The starting design is a 64-residue minibinder that lays its first helix and two loop stretches against a cell wall hydrolase from Eubacteriales.

Target sequence: MVQVEGSDTWLTQEEYEQMCKERDAYKAAEQAEEQSYYNAILQSTETPVPTTTAAIGSLDWDADDSYRLAKIAMAEAEGEDTEGKALVILVVLNRVWSDDFPDTIEGVITEDTQFAAYENGRYDRVEPDADCYLALEMVQVEHWDESRGATYFERTTDETTWHNTTLKKLFTHGNHTFYTEE

Starting binder: MTEEQRRRRELTLRFIERLFAEMEEAGLHVINLSDATVEAARRAMRAVFDAAGLEWRESPIFAR

Along that helix, the binder's Arg9, Thr12, Leu13, Ile16, Glu17 and Phe20 cover a target patch built around Ala130, Tyr133 and Leu134, and Arg9 forms a salt bridge with the target's Glu142. Binder loop residues 29 to 31 gather at the target's Tyr67, while Arg57, Pro60 and Ile61 lie along the target helix from Tyr133 to Val141.

Every structure and binding outcome here comes from computation, not experiment. Each variant swaps binder residues in the baseline, the best design so far.

Problem: What do leucine 33 to isoleucine, valine 48 to threonine and glutamate 58 to glutamine together do to the interaction?

Solution: They are predicted to loosen it greatly. Loop position 33 and second-helix position 48 make no steady target contact before or after, and loop position 58 still only grazes the target's Val141. The binder adopts a different pose, but these contacts neither explain the loss nor single out a swap.

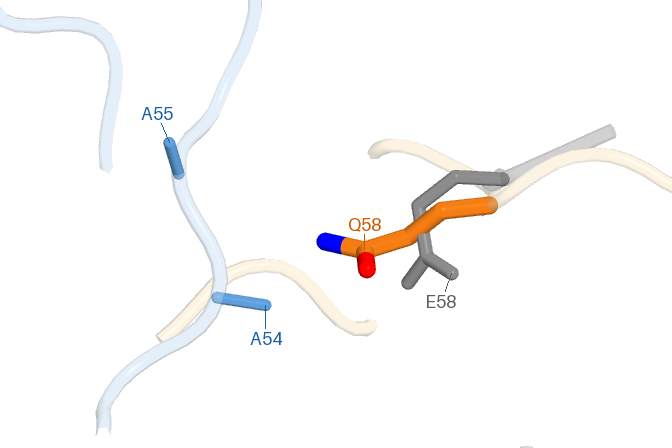
Glutamate 58 to glutamine near target Ala54 and Ala55, with the old side chain gray, the new one orange and target residues blue. In every panel, a dashed line is a polar contact in that particular model; the discussion ignores those that don't recur across predictions.

Problem: Is leucine 33 to glutamine at least as good as the baseline?

Solution: No, its predicted binding falls far short. Neither side chain holds a contact with the target, yet the pose shifts, separating binder Ile16 from target Tyr133 and binder Val30 from target Tyr67. Since isoleucine also appears in a poor variant, leucine's particular shape may support this loop.

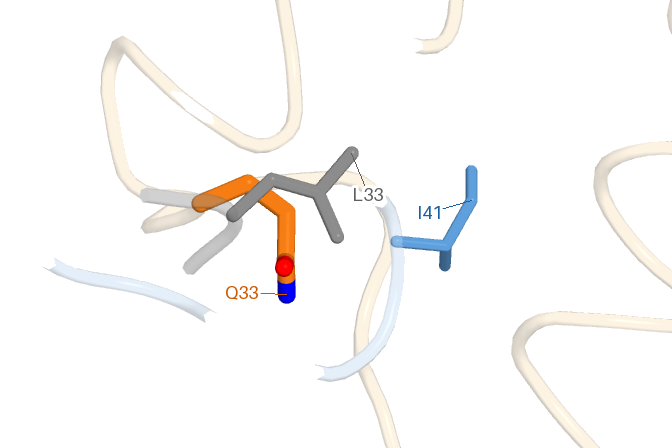
Leucine 33 to glutamine near target Ile41.

Problem: Would you expect leucine 19 to glycine to destabilise the complex?

Solution: Yes, severe destabilisation is predicted. Leu19 has no lasting target contact, but the variant cannot be placed with confidence. Glycine removes a hydrophobic side chain and favors helices poorly, so it probably undermines the first helix, which carries much of the interface.

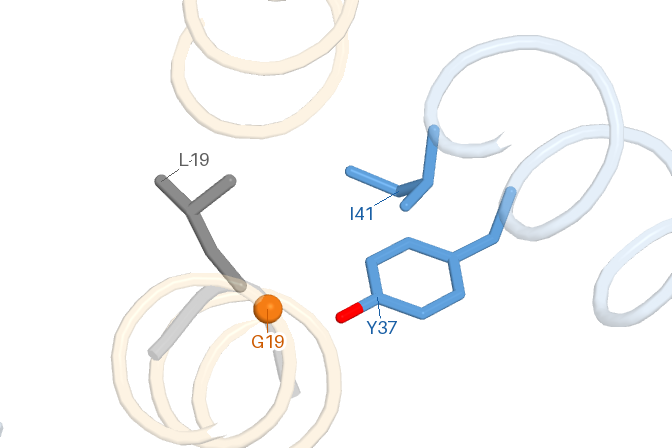
Leucine 19 to glycine near target Tyr37 and Ile41.

Problem: How does tryptophan 56 to phenylalanine affect the interaction?

Solution: It tightens the modelled interaction, and this variant becomes the baseline. Neither ring at this loop position steadily touches the target, so direct contacts do not account for the gain. The pose shifts, perhaps because the smaller ring lets the loop settle differently.

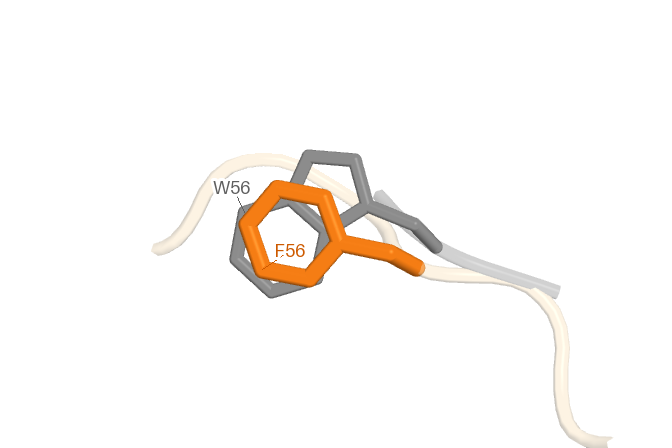
Tryptophan 56 to phenylalanine, with no target residue close enough to draw.

Problem: Does combining arginine 9 to alanine, glutamate 17 to glutamine and arginine 18 to asparagine match the baseline?

Solution: No, it is predicted to bind far worse, and no reliable pose emerges. All three sit in the first helix. In the baseline, Arg9 rests on the target's Leu134 and Met138 and pairs with Glu142, Glu17 meets Ala130, and Arg18 has no steady partner. Alanine cannot supply arginine's reach or charge, a plausible cause, though the swaps are not separated here.

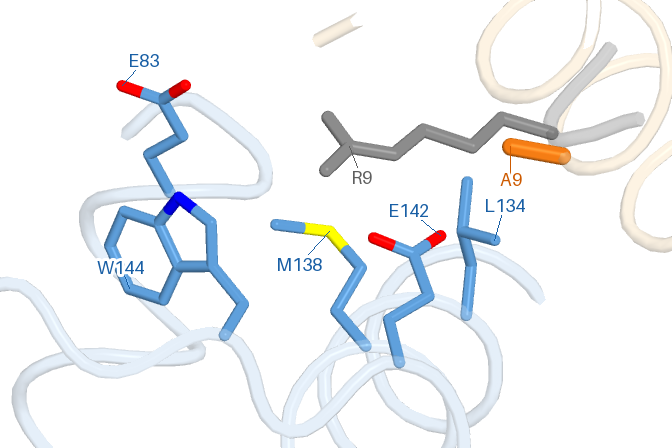
Arginine 9 to alanine near target Glu83, Leu134, Met138 and Glu142.

Problem: Is arginine 9 to lysine likely to destabilise the complex?

Solution: Yes, the computed complex is much less stable. Lysine keeps the contact with target Leu134 but loses Met138 and the Glu142 salt bridge. In the shifted pose, binder Arg57 takes over Glu142 and binder Leu13 leaves target Asp131. Positive charge alone seems insufficient: arginine's longer reach and flat guanidinium group probably let it pack and pair at once.

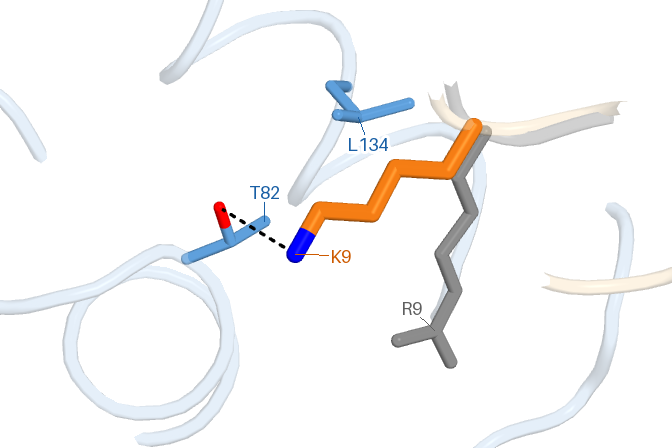
Arginine 9 to lysine near target Thr82 and Leu134.

Problem: What does glutamate 17 to isoleucine do to the interaction?

Solution: The prediction is a much looser interaction. Glutamate lies against the target's Ala130, whereas the isoleucine variant has no dependable pose. A hydrophobic residue might seem a natural neighbor for alanine, but a side chain branched so close to the backbone may fit this helix position badly.

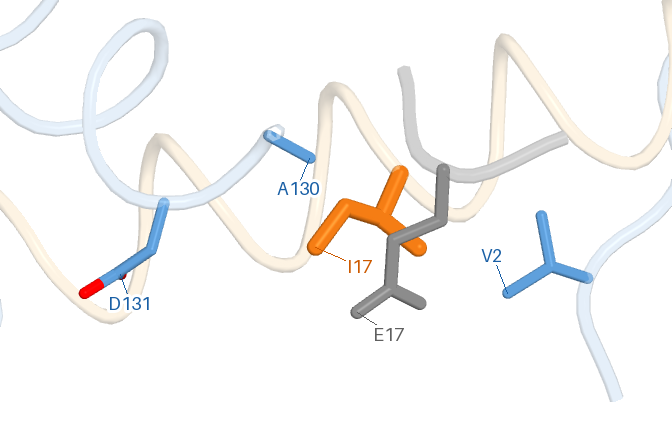
Glutamate 17 to isoleucine near target Ala130 and Asp131.

Problem: Can glutamate 22 to serine, alanine 40 to arginine and glutamate 58 to arginine together equal the baseline?

Solution: No, predicted binding drops sharply, and the binder's placement becomes uncertain. Glu22 in the first helix and Ala40 in the second have no steady target contacts to lose, and Glu58 only brushes the target's Val141. The contacts leave this unexplained, although making the binder more positive evidently does not guarantee a gain on this acidic target.

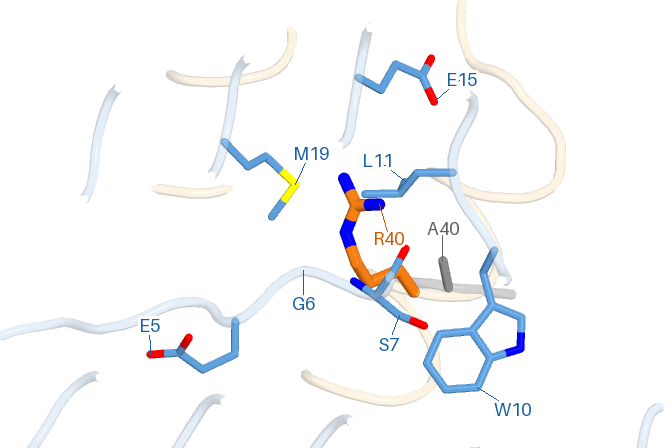
Alanine 40 to arginine near target Trp10, Leu11, Glu15 and Met19.

Problem: Should glutamate 17 to lysine destabilise the complex?

Solution: Yes, the modelled complex is less stable, though the loss is smaller than with isoleucine. Lysine scarcely reaches the target's Ala130, the pose shifts, and binder Leu13 loses target Asp131. A long, unbranched polar chain may be easier to accommodate than isoleucine, while still fitting less well than glutamate.

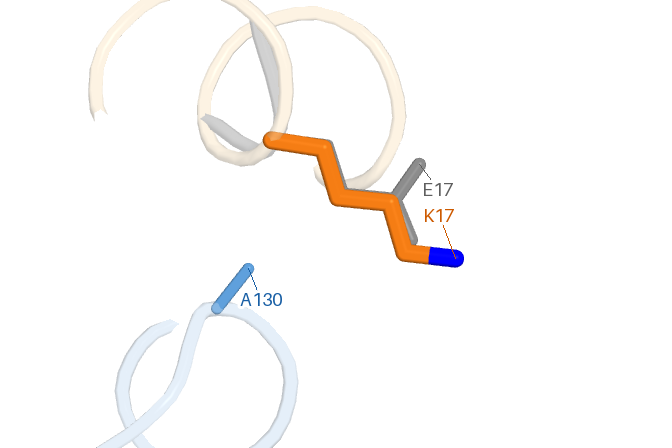
Glutamate 17 to lysine beside target Ala130.

Problem: What happens to the interaction with isoleucine 31 to methionine, arginine 43 to glutamine and glutamate 58 to aspartate?

Solution: It is predicted to tighten, and all three swaps enter the baseline. Loop residue Met31 covers the same target residues as isoleucine does: Ala63, Asp64 and Tyr67. Position 43, in the second helix, still has no steady contact, and Asp58 skims the target's Glu137 as well as Val141. As the pose shifts, the hydrogen bond to Glu137 passes from binder Ser59 to Thr12. Flexible methionine may fit its patch better, but no single swap can take the credit.

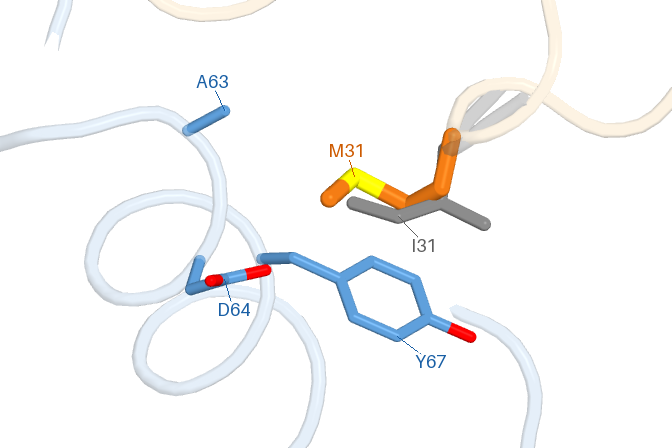
Isoleucine 31 to methionine against target Ala63, Asp64 and Tyr67.

Problem: Does phenylalanine 15 to threonine bind at least as well as the baseline?

Solution: No, it is expected to fall far below, with no trustworthy pose. In the current baseline, this first-helix residue leans on the target's Tyr37 and makes a backbone hydrogen bond to it. Small, branched threonine cannot replace the aromatic surface and may also weaken the helix.

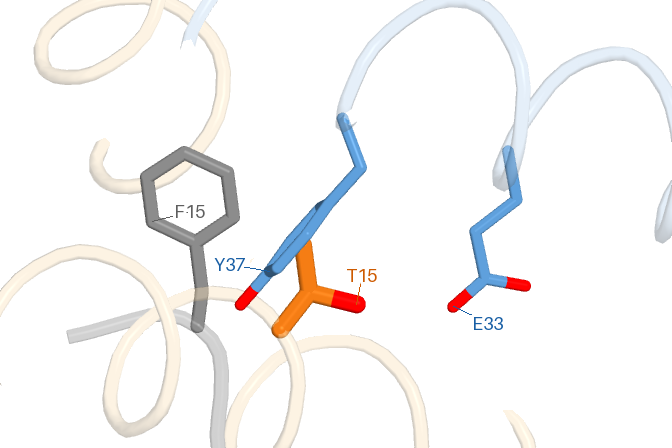
Phenylalanine 15 to threonine near target Glu33 and Tyr37.

Problem: Would you expect isoleucine 16 to leucine to destabilise the complex?

Solution: No, the complex is predicted to be more stable, and the swap is carried forward. Both side chains sit against the target's Ala130 and Tyr133. With the pose adjusted, binder Arg9 gains a salt bridge to target Glu83 and packs against Glu142, while binder Leu13 lets go of Asp131. Leucine branches farther from the backbone and suits helices better, which may seat the whole first helix more favorably.

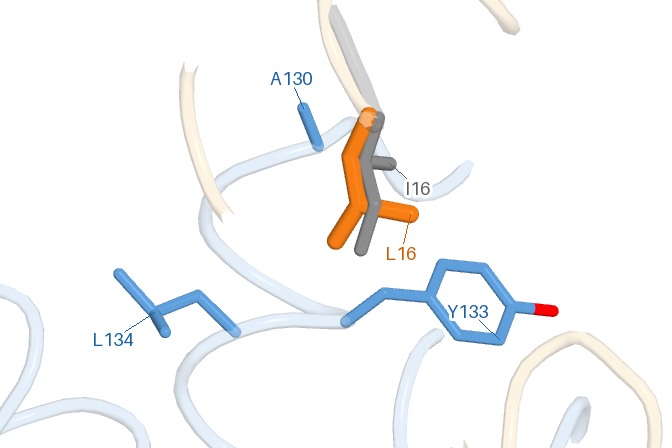
Isoleucine 16 to leucine beside target Ala130, Tyr133 and Leu134.

Problem: How do methionine 45 to histidine, arginine 57 to phenylalanine and alanine 63 to leucine change the interaction?

Solution: They loosen the computed interaction. Second-helix position 45 loses its faint touch on target Glu137, Phe57 keeps the contact with Val141, and Leu63, near the binder's end, presses on Trp61 and Asp62, which alanine only grazes. The shifted pose brings binder Leu16 onto target Leu134, but breaks Arg9's bridge to Glu83 and Thr12's packing and hydrogen bond with Glu137. The added hydrophobic contact apparently fails to repay those losses.

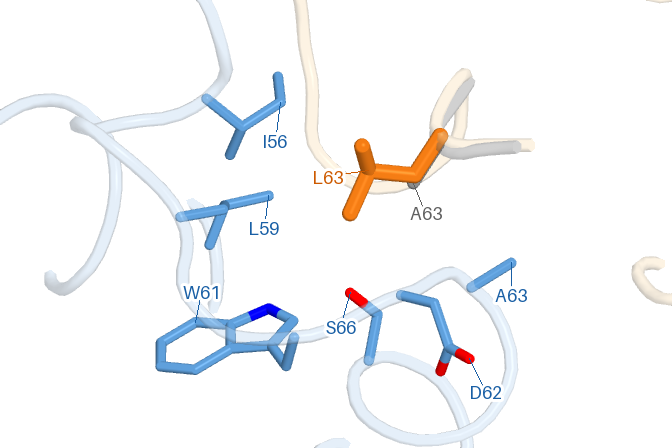
Alanine 63 to leucine near target Trp61, Asp62, Ala63 and Ser66.

Problem: Does the variant with arginine 18 to tyrosine, alanine 41 to tyrosine and arginine 57 to valine reach the baseline's level?

Solution: Yes, its predicted binding is about equal, so the baseline stays. Tyr18 gives the first helix a new contact with target Tyr37, Tyr41 in the second helix finds no steady partner, and Val57 still meets Val141. The pose shifts, with binder Leu16 gaining target Leu134 and binder Thr12 losing both its packing and its hydrogen bond to Glu137. Gains and losses may simply cancel.

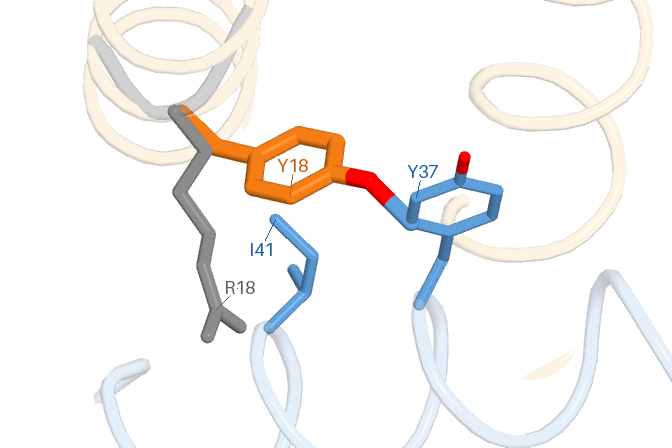
Arginine 18 to tyrosine near target Tyr37 and Ile41.

Problem: Is methionine 31 to phenylalanine likely to destabilise the complex?

Solution: Yes, the predicted loss of stability is large. Phenylalanine keeps the target's Asp64 and Tyr67 but gives up Ala63, and the shifted pose costs binder Arg9 its bridge to Glu83. A rigid ring probably cannot follow a surface that accommodates both methionine and isoleucine.

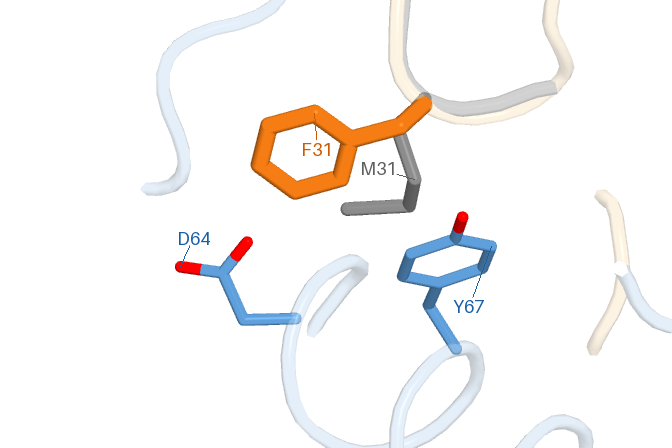
Methionine 31 to phenylalanine beside target Asp64 and Tyr67.

The best design overall carries isoleucine 16 to leucine, isoleucine 31 to methionine, arginine 43 to glutamine, tryptophan 56 to phenylalanine and glutamate 58 to aspartate. It has a confidently modelled interface and is predicted to bind far better than the start.

Final binder: MTEEQRRRRELTLRFLERLFAEMEEAGLHVMNLSDATVEAARQAMRAVFDAAGLEFRDSPIFAR

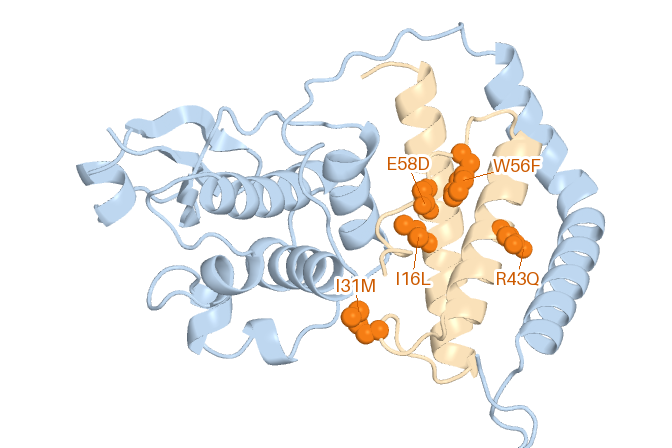
The final complex, with the target pale blue, the binder pale orange and side chains that differ from the start as orange spheres.

The predictions favor a first helix that combines hydrophobic packing with specific polar partners. Binder Leu13, Leu16 and Phe20 cover the target's Ala130, Tyr133 and Leu134, with leucine preferred over isoleucine at 16. Position 9 wants arginine, which spans Leu134 and Met138 and bridges to Glu83 and Glu142. Thr12 hydrogen-bonds to Glu137, and glutamate is the best residue tried at 17.

In the loops, binder His29 hydrogen-bonds to target Tyr67 and Glu127, Val30 rests on Tyr67, and position 31 appears to suit a nonaromatic hydrophobic chain that also reaches Ala63. Pro60 and Ile61 lie along the target helix, and position 57 touches Val141 with each side chain tried.

The predictions argue against lysine at 9, isoleucine or lysine at 17, phenylalanine at 31, and trading Phe15, Leu19 or Leu33 for small or polar residues. Positions without steady target contacts deserve care too, as the preference for phenylalanine at 56 shows, and new packing is not favored when it displaces the binder's polar links to Glu83 and Glu137.